The starting design was a 64-residue minibinder modelled against a 3-hydroxyacyl-ACP dehydratase from Solidesulfovibrio. The structures and outcomes described here were all computed, and no binding was measured.

Target sequence: MSELNKAILAASRGDARMERDGWVCREFVFREDFPGFDGHFPNYPVLPAIIQMMAGASLTASWLGRIPEVCQVKNAKFMAPIHPNAVVHIHARAQGLETAEIRVLLGDRLAATFTLGFSLAV

Starting binder sequence: MKKFDSLFDAMLYHSDKVDSYAKIITIEPKEGKNEFINRIYNILTEKLRVFKVRKVGDKFEEID

Here is the predicted structure of the unmutated complex.
Amino acid sequence: MSELNKAILAASRGDARMERDGWVCREFVFREDFPGFDGHFPNYPVLPAIIQMMAGASLTASWLGRIPEVCQVKNAKFMAPIHPNAVVHIHARAQGLETAEIRVLLGDRLAATFTLGFSLAV
Amino acid sequence: MKKFDSLFDAMLYHSDKVDSYAKIITIEPKEGKNEFINRIYNILTEKLRVFKVRKVGDKFEEID
């Protein structure tokens, strides 16, 4: 597991929880010292889109048993900035055998949505 | 030759590091999931970054 993936999982708060209609949810808080910000300065550090996708992929381990190799990204839109210390809820649901829907929530606001496709190679 | 451990690592290398939300991103598999066309579109700057990688063993190599 990469160092960045380890840092992402360390930003999680509590275990992934099953919700209605096949959704899994997990809370994340990315502190100012999270390496994915990479010392961003000048104004507001903003959580990179790729980190949000990696965090979403980590939730699919809830039903896949491990973090899968992502081989496809569809319809990924990032619509709101996420700053350090914000409480972020990430929701994931299997869409097909090798795909998942991911939603990134910042309070009531949908900050990002995307679909991940996986390679379930042996 | 640039090699990456994952498609996301390749995306991080090619991503604009500065204050970047308002993006549309795709990774499109080709050639039976051996090649990948990667697109990062910044909605605010209207800049499109496109790059291709090929899977070689457990790594991904940038091509072209």

The binder met the target with both a helix and a strand. From its first helix, F8 reached a hydrophobic patch formed by the target's I50, M53, M54, V70 and V73, while the binder's M11 and L12 also leaned on I50. The binder's second strand ran beside a target strand, with backbone hydrogen bonds from A22 and K23 to target F78, from I25 to target A76, and from I27 to target V73.

Around this center, the binder's L7, K33 and F36 gathered at target C71, and its Y21 lay against target A80 and P81. Salt bridges joined binder K33 to target E98 and binder K55 to target E69.

### Candidate 1: S15L

The mutation S15L, in a binder loop, came out far behind the starting design in the prediction. The serine had only grazed target I50, and with leucine the binder could not be placed reliably. A hydrophobic side chain might seem a natural partner for isoleucine, but leucine needs more room and cannot replace a hydroxyl's hydrogen bonds. Either difference could have disturbed the loop.

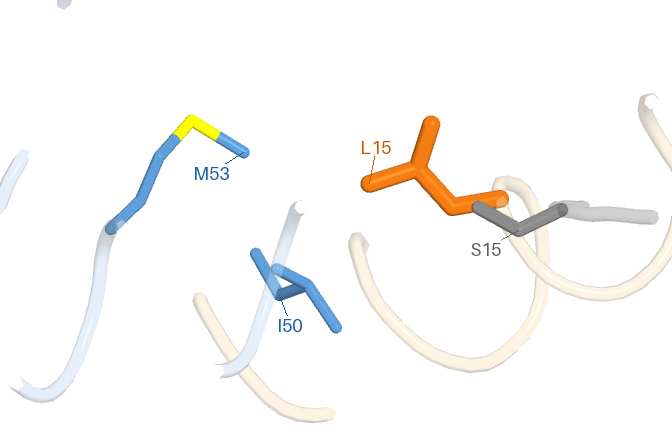
Binder mutation S15L near target I50 and M53, with the old side chain in gray, the new one in orange and target residues in blue. Here and below, any dashes link polar atoms that lie close in one sampled model; some don't hold up in repeat predictions, and the text doesn't count them.

### Candidate 2: K17P

K17P left the score essentially level with the start and was not kept. This binder loop lysine had rested against target D38, whereas proline only brushed it. Despite their opposite charges, lysine and aspartate had formed no salt bridge, which may be why so little was lost.

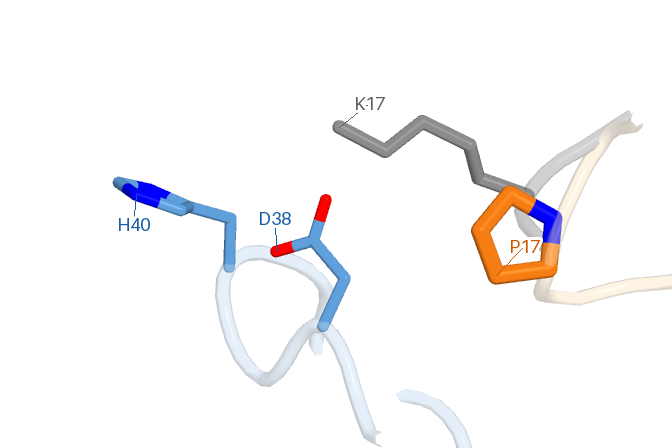
Binder mutation K17P with target D38 and H40.

### Candidate 3: F8L

With F8L in the binder's first helix, the modelled interaction was about as strong as before. Leucine kept the contacts with target M53, M54 and V70 but gave up I50 and V73, while binder F60 came against target E69. An aromatic ring was apparently dispensable here, since a smaller hydrophobic side chain served about as well. The starting design remained the best design so far.

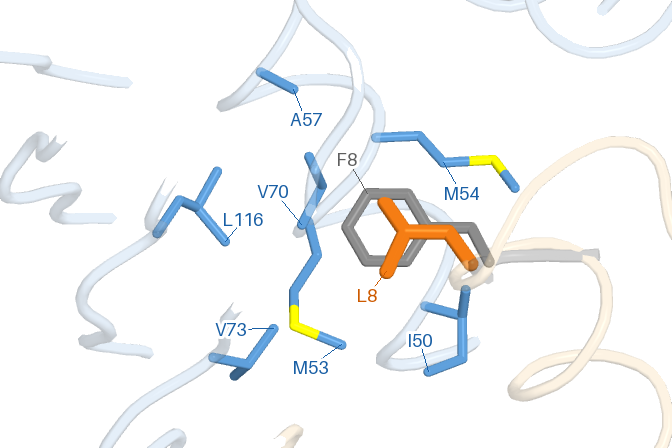
Binder mutation F8L among target I50, M53, M54, V70 and V73.

### Candidate 4: F8K and Y21P

Together, F8K and Y21P were computed to be strongly unfavorable, and no dependable binding arrangement emerged. The first put a charged side chain where the binder had met the target's hydrophobic patch, and burying a charge costs its favorable contact with water. The second removed the binder loop's ring from target A80 and P81 and constrained the backbone just before the paired strand. Either could have been responsible.

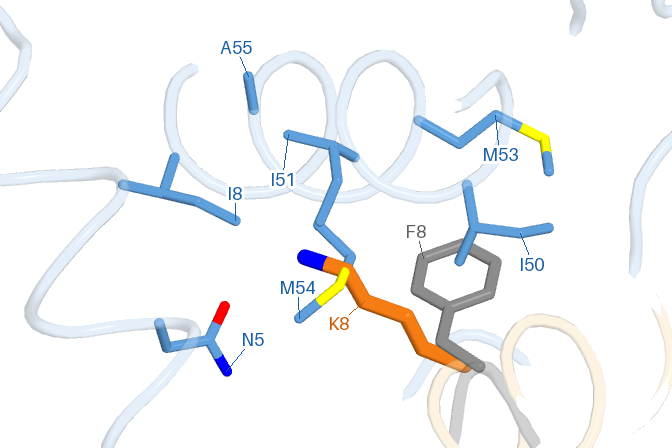
Binder mutation F8K, with the variant laid onto the earlier design's pose, near target I50, M53 and M54.

### Candidate 5: K55E

Reversing a charge on the binder's fourth strand with K55E weakened the modelled interaction. The salt bridge to target E69 gave way to a close approach of negative charges. Binder K33 also lost its salt bridge to target E98 and its contact with C71. Repulsion at this acidic edge plausibly unsettled the neighboring contacts as well.

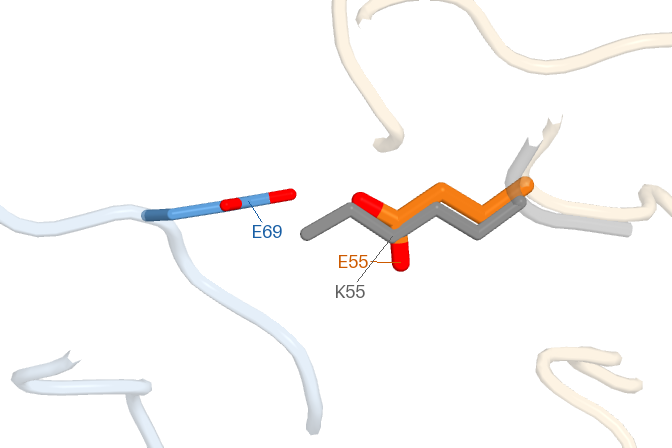
Binder mutation K55E beside target E69.

### Candidate 6: F36M

F36M, on the binder's third strand, was inferior to the start by the score. Methionine still lay against target C71, but binder F8 lost touch with target V73, and binder F60 gained a contact with target E69. Those shifts also occurred with F8L at no evident cost, so they are a weak explanation. The flat, rigid ring may simply have supported this region better than a flexible chain.

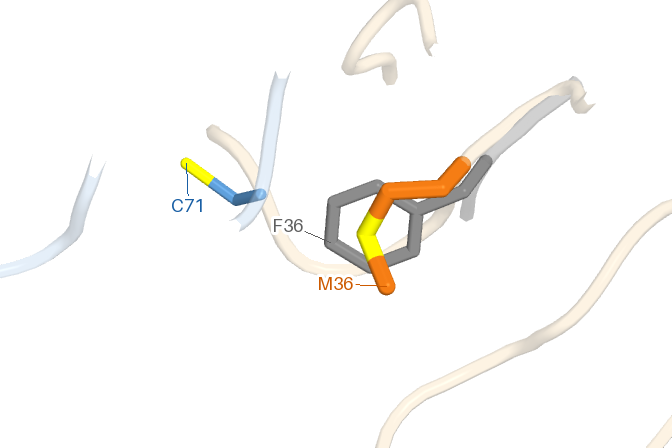
Binder mutation F36M beside target C71.

### Candidate 7: T26V

The prediction put T26V far behind the starting design. Threonine, in the binder's paired strand, had made only slight contact with target V73, yet the valine variant had no trustworthy placement. These side chains are nearly the same shape and differ by a hydroxyl in place of a methyl. That polar group may have mattered to the binder itself, but the target contacts did not explain so large a loss.

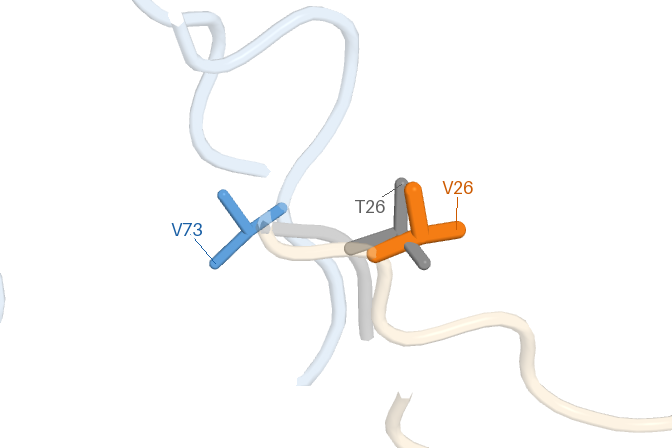
Binder mutation T26V near target V73.

### Candidate 8: F8D and K23V

The combination of F8D and K23V was markedly inferior by the score, leaving the binder's position uncertain. Aspartate brought a short, charged side chain to the hydrophobic patch around target M53 and M54. Binder K23 had bonded to target F78 through its backbone, which valine could in principle also do. Charge at position 8 was thus the likelier cause, as it may have been with F8K, although neither charged substitution was tested alone.

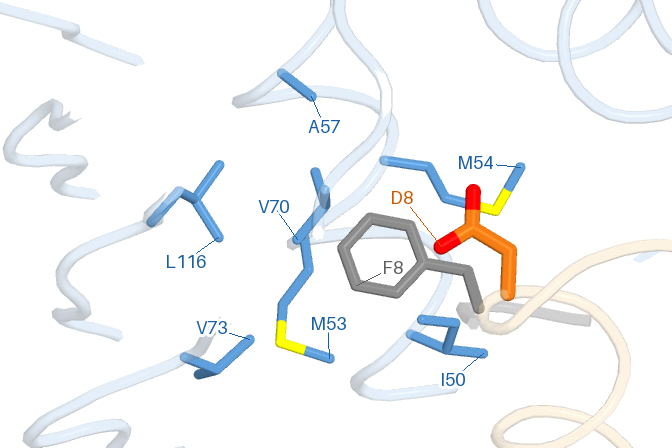
Binder mutation F8D among target I50, M53, M54, V70 and V73.

### Candidate 9: L7K

L7K, in the binder's first helix, was computed to be highly unfavorable. Leucine had nestled against target C71, and the lysine variant found no convincing way to sit on the target. The likely difficulty was an ammonium group entering a largely nonpolar cluster, which binder F36 also shared.

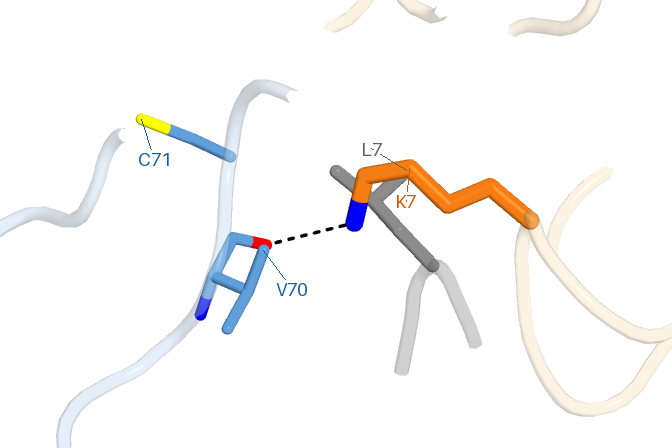
Binder mutation L7K near target V70 and C71.

### Candidate 10: S20M

The modelled interaction grew weaker with S20M. In the loop before the binder's paired strand, serine had lightly touched target V46 and A49, while methionine reached to target F41 instead. Sulfur and an aromatic ring often associate well, but the new contact brought no net benefit. A small polar residue may have suited the loop's shape better.

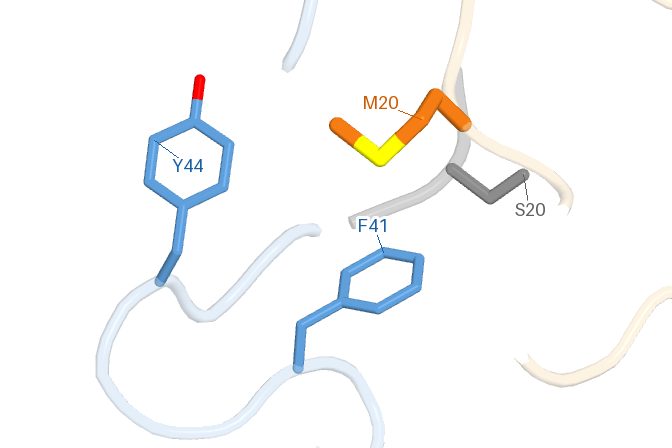
Binder mutation S20M near target F41 and Y44.

### Candidate 11: L7V

Shortening binder position 7 with L7V came out behind the start in the prediction. Valine no longer reached target C71 and merely skimmed V70. It also favors helices less than leucine does. Taken with the larger loss from lysine, this suggested that the position needed both nonpolar character and sufficient reach.

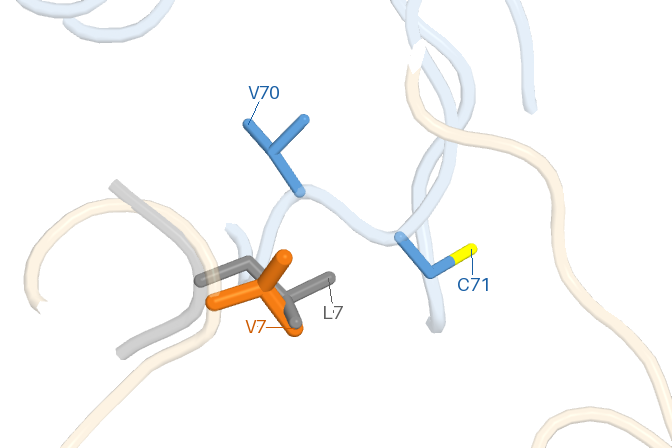
Binder mutation L7V near target V70 and C71.

### Candidate 12: Y21A and I27Y

Paired with I27Y, Y21A was far inferior by the score, and the complex could not be modelled with confidence. Alanine removed the binder ring that had covered target A80 and P81. Tyrosine added bulk where binder I27 had fitted against target Q72 and V73 and made a backbone hydrogen bond to V73. Lost packing at one end of the strand and crowding at the other were both plausible, and could not be separated.

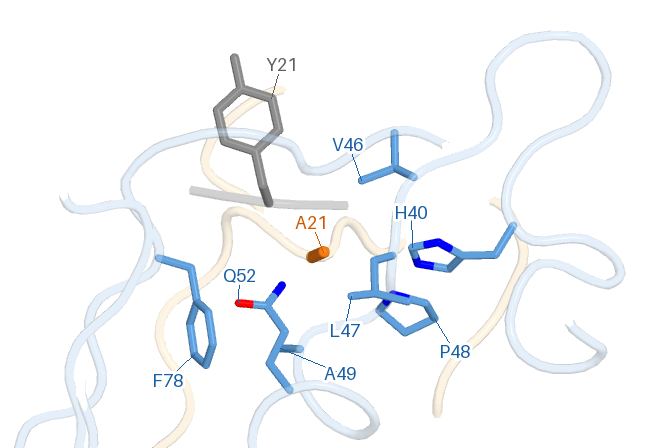
Binder mutation Y21A with nearby target residues including V46, P48, A49 and F78.

### Candidate 13: I40F

I40F, on the binder's third strand, was computed to be very unfavorable against the still unchanged starting design. The isoleucine had no consistent contact with the target, yet phenylalanine left the binder without a credible placement. Interface contacts offered no explanation. The larger ring may have disrupted the binder's own packing.

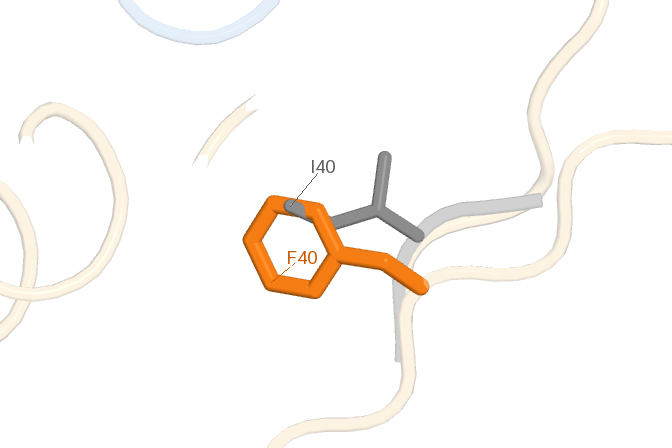
Binder mutation I40F, with no target residue close enough to be drawn.

### Candidate 14: S6T

S6T came out ahead in the prediction and became the best design so far. Neither serine nor threonine at this loop position, just before the binder's first helix, made lasting contact with the target, so the contacts did not account for the gain. Threonine keeps the hydroxyl and adds a methyl, which might have steadied the start of the helix bearing L7 and F8.

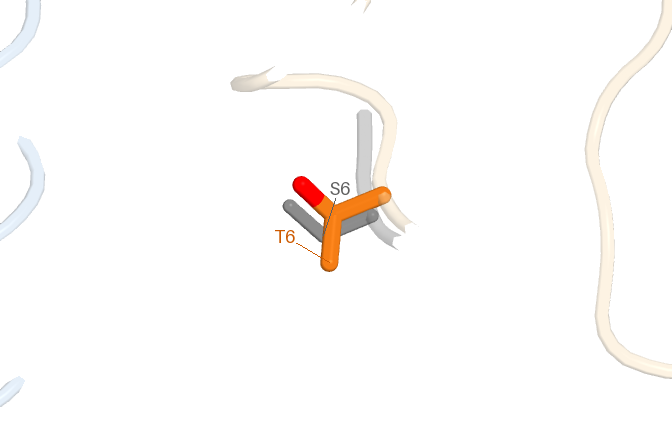
Binder mutation S6T, with no target residue close enough to be drawn.

### Candidate 15: I24E

Added to the S6T design, I24E made the modelled interaction stronger and was carried forward. Isoleucine on the binder's paired strand had only glanced off target A76 and K77, whereas glutamate lay against K77. An acidic side chain beside a lysine is electrostatically sensible, and that may have helped, although no salt bridge was identified.

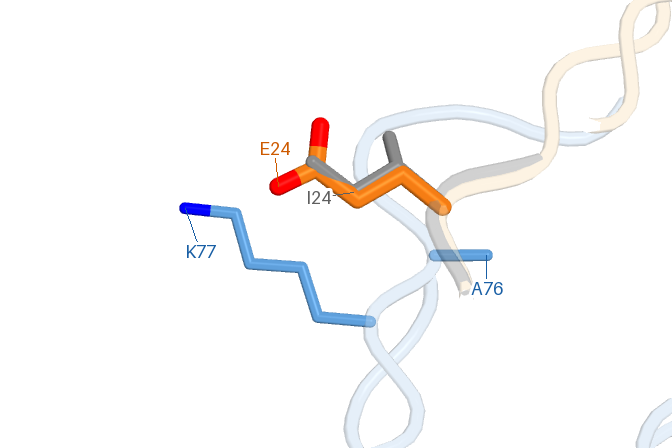
Binder mutation I24E beside target A76 and K77.

### Candidate 16: Y21F and K23V

Y21F and K23V together were superior by the score to the design carrying S6T and I24E, and both were kept. Phenylalanine stayed against target A80 and P81 but lacked a contact with V46 that tyrosine had made in that design. Valine preserved both the backbone hydrogen bond and the packing that lysine had by then with target F78. A new backbone hydrogen bond joined binder D19 to target A49.

Valine's preference for strands, or the removal of tyrosine's hydroxyl, may have let this segment settle closer, but neither mutation could be credited alone. The result also supported the suspicion that F8D had been the problem in the earlier pairing with K23V.

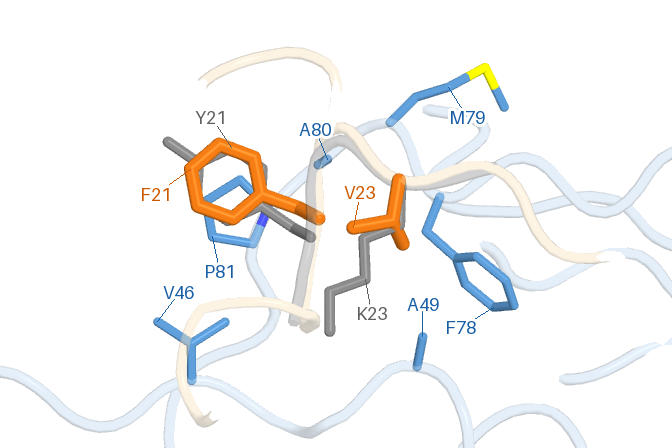
Binder mutations Y21F and K23V with target V46, A49, F78, M79, A80 and P81.

### The resulting design

The best design overall carried S6T, Y21F, K23V and I24E. It came out far ahead of the start in the prediction, with a confidently modelled interface that retained the original helix contacts, strand pairing and salt bridges.

Final binder sequence: MKKFDTLFDAMLYHSDKVDSFAVEITIEPKEGKNEFINRIYNILTEKLRVFKVRKVGDKFEEID

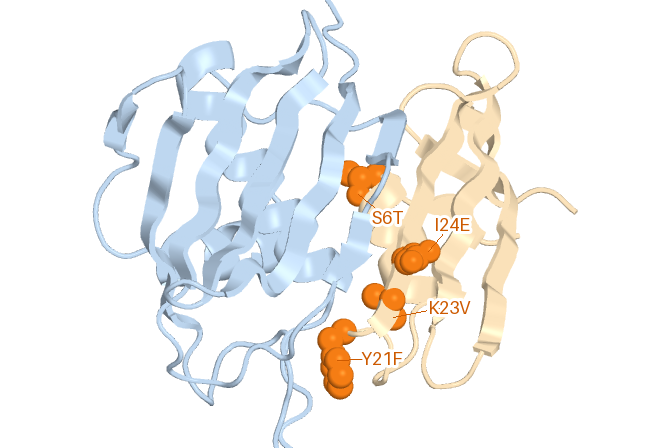
The whole final complex, with the target in pale blue, the binder in pale orange and the side chains that differ from the start as orange spheres.

### What the target wanted from a binder

The predictions favored nonpolar side chains over the target's central patch. Phenylalanine or leucine served at binder position 8, facing target M53, M54 and V70. Beside target C71, leucine was preferred at binder position 7 and phenylalanine at 36. The best design also kept backbone pairing with target V73, A76 and F78, with isoleucines at binder positions 25 and 27. Phenylalanine at 21 and valine at 23 were favored as a pair.

At the edges, the predictions favored complementary charge, with binder K55 facing target E69 and binder E24 beside target K77. They disfavored lysine or valine at binder position 7, glutamate at 55 and, less certainly, any charge at 8. Positions with little or no target contact also called for care: the predictions preferred threonine at 6 and 26, and went against the bulkier residues tried at 15, 20 and 40.